Q: A lone arginine stands out among the asparagines and acidic residues of this site, a patch of helix and loop on a minor capsid protein from Salinicoccus roseus. The binder is a nanobody, and both chains are numbered sequentially.

Target: MFVESLVNHINANTDLNVSMNIRTEDSVLLRIAPSSPDPFNMDMQHSKNFSFQILTKHSNQFLAYSWIEQISQLLHGLSYSDIQDDDYNLIVLEETTSPNFVETNSSNQHIYTAIYNAEIIRK

Starting nanobody: QVQLVESGGGLVQAGGSLRLSCAASGFTFSTHKMHWYRQAPGKEREWVAAISYEDDIPHYADSVKGRFTISRDNAKNTVYLQMNSLKPEDTAVYYCNVREYYGGYLVADYWGQGTQVTVSA

Predicted starting complex, target first:
Amino acid sequence: MFVESLVNHINANTDLNVSMNIRTEDSVLLRIAPSSPDPFNMDMQHSKNFSFQILTKHSNQFLAYSWIEQISQLLHGLSYSDIQDDDYNLIVLEETTSPNFVETNSSNQHIYTAIYNAEIIRK
Amino acid sequence: QVQLVESGGGLVQAGGSLRLSCAASGFTFSTHKMHWYRQAPGKEREWVAAISYEDDIPHYADSVKGRFTISRDNAKNTVYLQMNSLKPEDTAVYYCNVREYYGGYLVADYWGQGTQVTVSA
Repeated sequence: MFVESLVNHINANTDLNVSMNIRTEDSVLLRIAPSSPDPFNMDMQHSKNFSFQILTKHSNQFLAYSWIEQISQLLHGLSYSDIQDDDYNLIVLEETTSPNFVETNSSNQHIYTAIYNAEIIRK
Repeated sequence: QVQLVESGGGLVQAGGSLRLSCAASGFTFSTHKMHWYRQAPGKEREWVAAISYEDDIPHYADSVKGRFTISRDNAKNTVYLQMNSLKPEDTAVYYCNVREYYGGYLVADYWGQGTQVTVSA
């Protein structure tokens, strides 16, 4: 669905391997975050919002940061035509939490995160 | 000096198969994500597939998913694109691509010369 098209776009336009599956090795995770209720239910706009979180982890802290910064740079420039999805166009993507350090876990992997809100509209 | 050399293109009937190769040199192949792009006459270059260097995980454009398979051989510094069930709309010049980043910023973008794939109806 649209989140899969988003993941595909990130993988096409970065040197990263983003997936929605949690991994123990150094990795980049995209997961759906809790989102606000849909602000529309009966009008012709067909617009909806969802939030997602990027988590990078790497034993090299510069790489963990570089990975999330690469995604942040890509996502800042998106327009509705940049994501190819059969059902929806992207209207706007907002970085609601900029890349920041989360923790160093017990496996000595450094973790960074950023949070985004996407507004999409039915074609 | 980074070099990417594509080969394996040709003329094939619809429903047929081709295997493209891209020989790479001048960088550490085993630590770089590799991409295939294509460009049909009069159209913009479009992304086709990518393969990560970590666990060789592939990614595909929707238009080729299930028909194309990307793979890599780190011992030969070569990335492959197996193209099955070819359609006339797959007709294009196919390019191999690798990118270099410093931090979050693209610092270099390398392309091969391309290989022509022509799919006849």

How do they meet?

A: The nanobody's Lys33 hydrogen-bonds to the backbone of target Asn11, Thr14 and Leu16, while its His35 and Trp47 rest against target Ala12. CDR2 faces target Asn17 and that arginine, Arg23. All structures and outcomes here are computed predictions, with no laboratory measurement behind them. Each mutant is compared with the reference, the best design so far.

Q: What do Y53E and H59N do in CDR2? Tyr53 grazes target Asp15 and Trp67, and His59 hydrogen-bonds to target Asn11 and Asn17.

A: The pair is predicted to be beneficial and becomes the reference. Asn59 keeps the bond to Asn11, while Glu53 takes over bonding to Asn17. Giving each target amide its own polar partner may help, though neither replacement is tested alone.

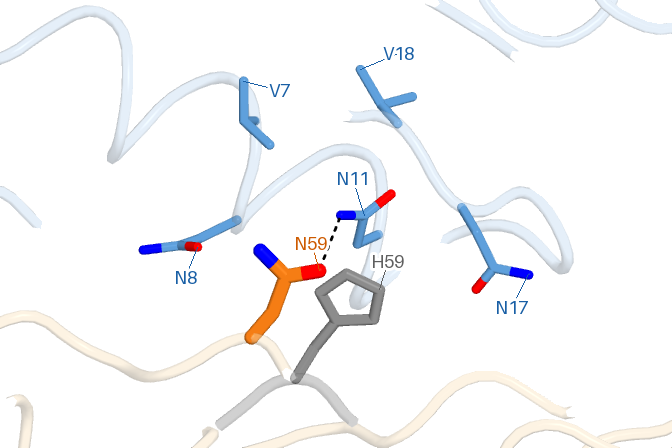
H59N near target Asn8, Asn11 and Asn17, with the old side chain gray, the new one orange and target residues blue. Here and below, any dashes link polar atoms that lie close in one sampled model; the text goes by what most predictions agree on, which may be fewer bonds.

Q: And S52I, where the CDR2 serine lies against target Asn17?

A: It is predicted to weaken binding sharply. Ile52 still touches Asn17, but the binder loses Glu53's hydrogen bond and Asp55's salt bridge to target Arg23. The branched side chain probably crowds this polar spot and shifts the loop.

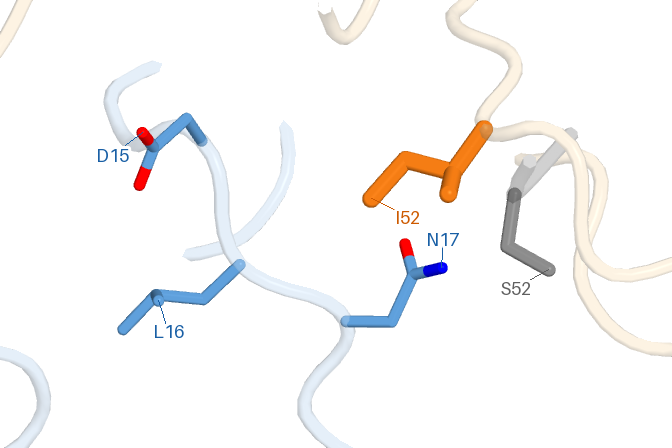
S52I beside target Asp15, Leu16 and Asn17.

Q: What about E54D in CDR2, with R99K and Y102R in CDR3? Arg99 hydrogen-bonds to the backbone of target Ala12, and the other two have no lasting contact.

A: This mutant outperforms the reference in silico, so all three carry forward. Lys99 only brushes Ala12, Asp54 and Arg102 stay free, and framework Asp62 now touches target Asp86. These contacts do not explain the gain.

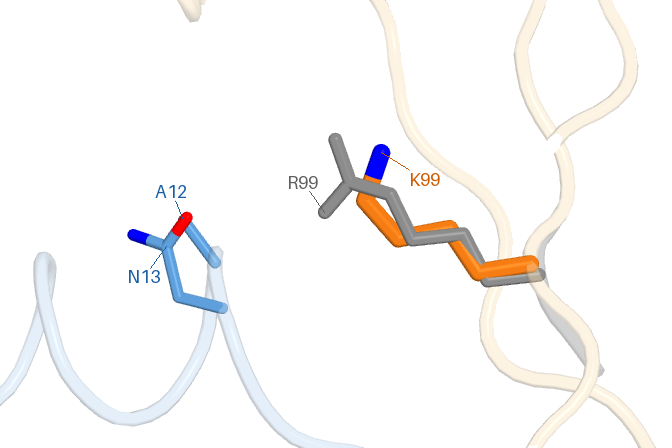
R99K beside target Ala12 and Asn13.

Q: D55N removes a CDR2 charge that pairs with target Arg23 but also sits near target Glu25. How does it fare?

A: It is predicted to strengthen binding and is kept. Asn55 lets go of the target, and neighbouring Asp56 inherits both the salt bridge and the proximity to Glu25. The binder's Ile57 also settles against target Asn17. With one acid fewer, the loop may sit more comfortably.

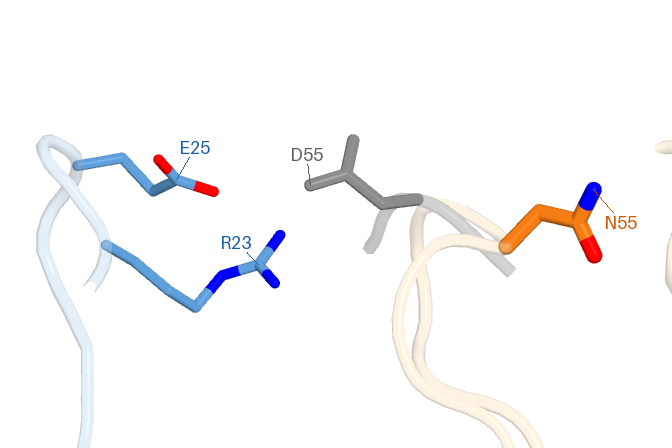
D55N near target Arg23 and Glu25.

Q: Tyr105 in CDR3 only skims target Gln73. What happens with Y105P?

A: The replacement is predicted to be strongly deleterious. Proline skims Gln73 too, but the binder's Tyr101 loses its hydrogen bond and side-chain contact with target Asn13. Proline restricts the backbone and likely bends CDR3 out of position.

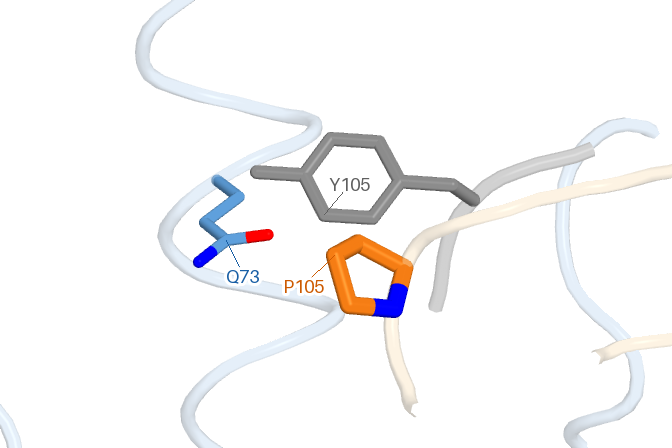
Y105P near target Gln73.

Q: How about N59A with Y101R? Asn59 now hydrogen-bonds to target Asn8 and Asn11. Tyr101 lies along target Asn13, Thr14 and Asp15, bonding to the backbone of the first two.

A: The mutant underperforms badly in silico. Ala59 cannot make the side-chain hydrogen bonds, and Arg101 holds Asn13 and Asp15 but loses Thr14. The binder's Glu53 and Asp56 also lose their polar links. Either replacement could be responsible.

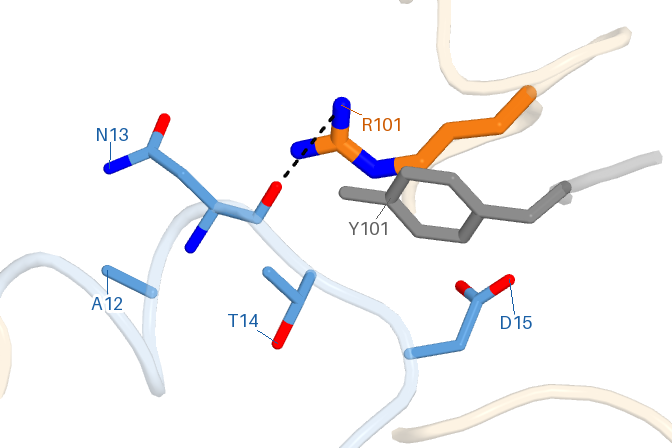
Y101R beside target residues Ala12 to Asp15.

Q: Suppose Y101R, at that same Asn13 to Asp15 stretch, comes with E53R, at the glutamate bonded to target Asn17?

A: Predicted binding weakens greatly, and no reliable arrangement of the complex emerges. There are no contacts to interpret, but extra positive charge is evidently not enough, even on this acidic surface.

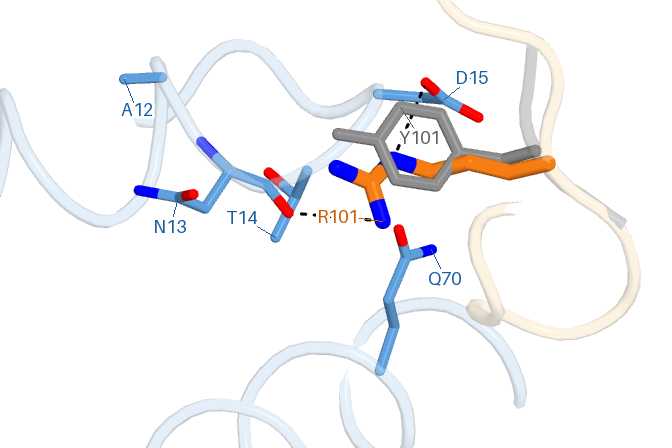
Y101R with target Ala12 to Asp15 and Gln70.

Q: What of D56Y and Y101H, which replace the partner of target Arg23 and the ring along target Asn13 to Asp15?

A: Together they are predicted to be highly deleterious. Tyr56 finds no stable partner, and the binder's Ile57 loses target Asn17 and Arg23. His101 keeps the backbone bond to Asn13 but not to Thr14. The missing salt bridge and the smaller ring may both contribute.

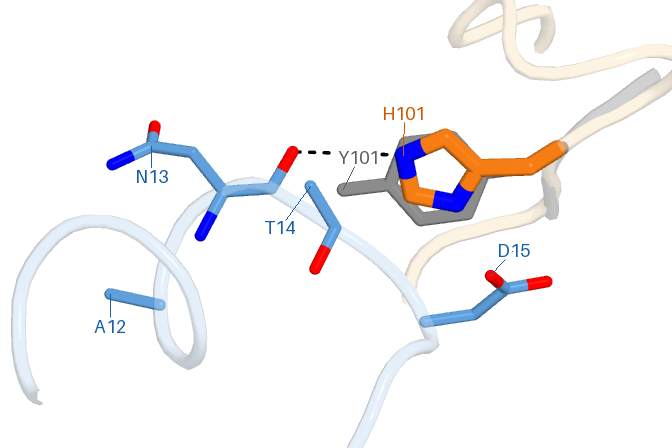
Y101H beside target residues Ala12 to Asp15.

Q: E53Y, D56G and N59H alter the CDR2 residues that hold target Asn17, Arg23, and Asn8 with Asn11, respectively. What follows?

A: The mutant falls far below the reference in silico, without a trustworthy binding pose. Tyr53 and His59 both occur in the starting design, but restoring them while removing Asp56 may disturb too much of the loop's polar network.

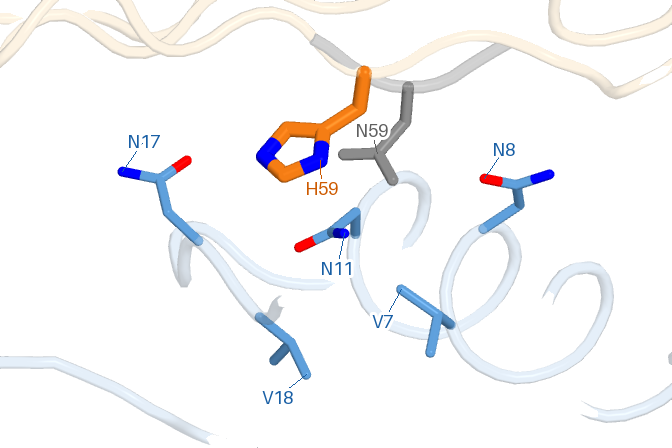
N59H near target Asn8, Asn11 and Asn17.

Q: Y101F removes just the hydroxyl that bonds to the backbone of target Asn13 and Thr14. Does it matter?

A: The change is predicted to be neutral, and the reference stays. Phe101 loses the hydrogen bonds yet still covers target Asn13, Thr14 and Asp15. This suggests that the ring's fit counts for more than the hydroxyl.

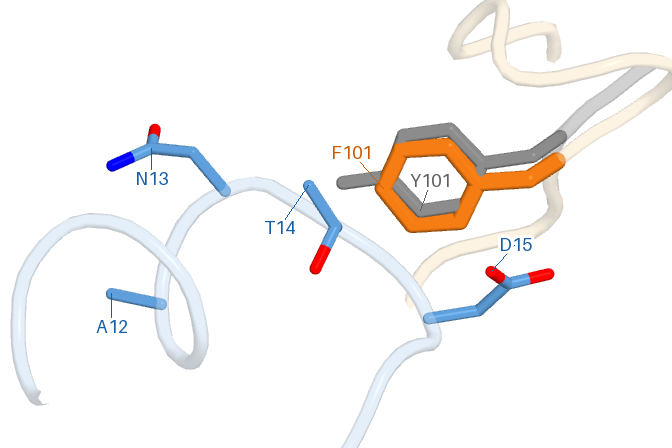
Y101F beside target residues Ala12 to Asp15.

Q: And Y101L with Y105W, changing that ring and the tyrosine at the edge of target Gln73?

A: They are predicted to weaken binding severely. Leu101 reaches only target Thr14, and Trp105 still hardly meets Gln73. Leucine probably cannot cover the loop as a flat ring does, although the bulky tryptophan may share the blame.

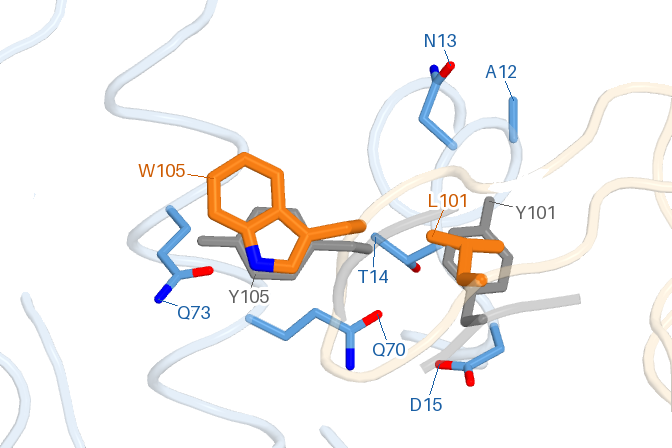
Y101L and Y105W with target Ala12 to Asp15, Gln70 and Gln73.

Q: Ile57 leans on target Asn17 and Arg23, and Lys99 brushes target Ala12. What do I57Y and K99Y bring?

A: The pair is predicted to be very deleterious. Tyr57 adds contact with target Ser19 and a hydrogen bond to Arg23, while Tyr99 remains marginal. However, the binder's Asp56 loses its salt bridge, and its Tyr101 slips against target Asn13. The added bulk seems to displace more useful interactions.

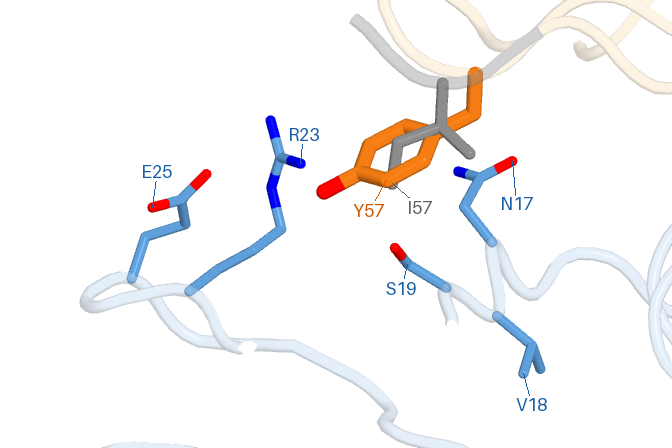
I57Y near target Asn17, Ser19, Arg23 and Glu25.

Q: What if E53Y and D56G, at the partners of target Asn17 and Arg23, come with R102Y, at a position free of the target?

A: This mutant underperforms by a wide margin in silico. Tyr53 merely grazes target Asp15 and Trp67, Gly56 and Tyr102 have no regular contact, and the binder's Asn59 loses its bond to target Asn8. The weakened polar grip of CDR2 is a likely cause.

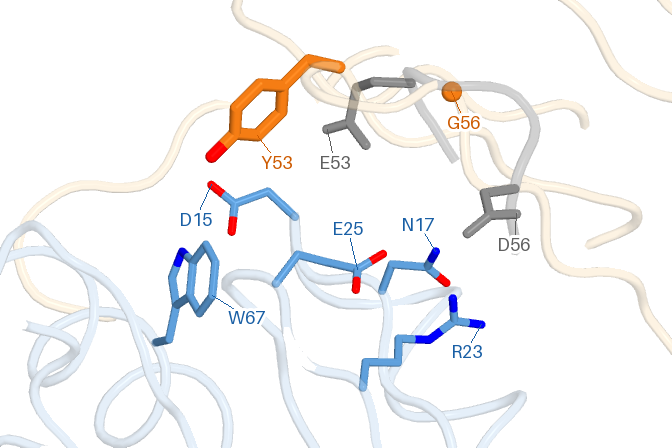
E53Y and D56G with target Asp15, Asn17, Arg23, Glu25 and Trp67.

Q: How do N55G and Y105I fare? Asn55 has no persistent contact, and Tyr105 skims target Gln73.

A: They are predicted to be beneficial, giving a new reference. Neither Gly55 nor Ile105 engages the target, so contacts offer no explanation. Glycine may ease the CDR2 turn, or isoleucine may suit the shape of CDR3.

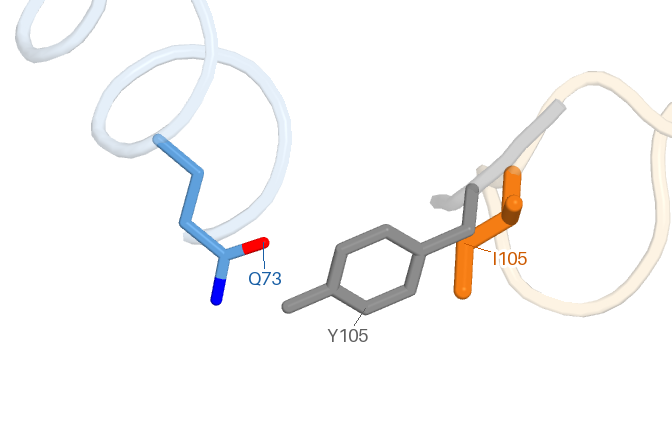
Y105I near target Gln73.

Q: What about N59L and Y101T, replacing the amide bonded to target Asn8 and Asn11 and the ring along target Asn13 to Asp15?

A: The combination is predicted to weaken binding drastically, leaving the pose uncertain. Leucine has no polar group for the asparagines, and threonine is much shorter than tyrosine, so two anchors may fail together.

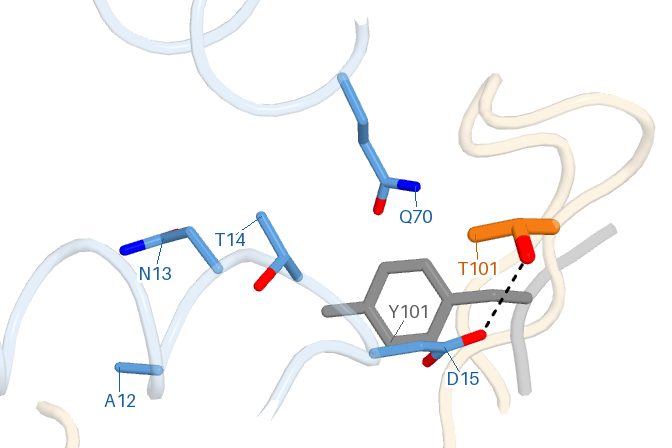
Y101T with target Ala12 to Asp15 and Gln70.

Q: And Y101F, at the same ring, together with G103M, at a CDR3 glycine that stays clear of the target?

A: The pair is predicted to be neutral and is not adopted. Phe101 again covers target Asn13 to Asp15 without hydrogen bonds, and Met103 makes no lasting contact, which fits the earlier phenylalanine result.

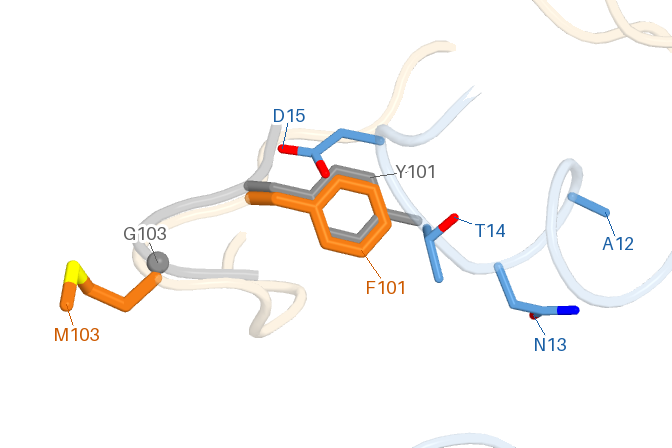
Y101F and G103M with target residues Ala12 to Asp15.

Q: Which design comes out best?

A: The one carrying Y53E, E54D, D55G, H59N, R99K, Y102R and Y105I. It far outperforms the start in silico, with a confidently predicted interface.

Final nanobody: QVQLVESGGGLVQAGGSLRLSCAASGFTFSTHKMHWYRQAPGKEREWVAAISEDGDIPNYADSVKGRFTISRDNAKNTVYLQMNSLKPEDTAVYYCNVKEYRGGILVADYWGQGTQVTVSA

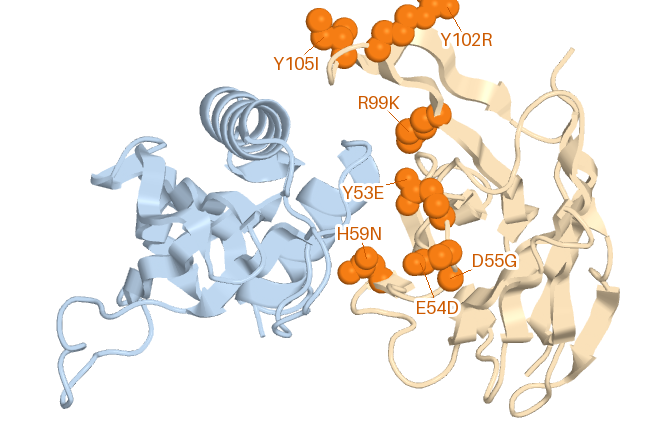
The final complex, with the target pale blue, the binder pale orange and the side chains that differ from the start as orange spheres.

Q: So what does this target want from a binder?

A: The predictions favor polar partners for its asparagines: binder Asn59 for target Asn8 and Asn11, and binder Glu53 for target Asn17, with a small serine at 52 alongside. Target Arg23 suits an acid at binder position 56, flanked by an uncharged residue at 55 and a compact isoleucine at 57. The target's Asn13 to Asp15 stretch is best covered by tyrosine or phenylalanine at 101. Binder Lys33, His35 and Trp47 also hold the helix end and adjoining loop, though they are never varied.

The clearest things to avoid are isoleucine at 52 and proline at 105. Mutants that remove Asp56, enlarge Ile57, make 59 nonpolar or put anything tried other than those two rings at 101 also fare poorly in the predictions, but always alongside other replacements, so those warnings are less certain.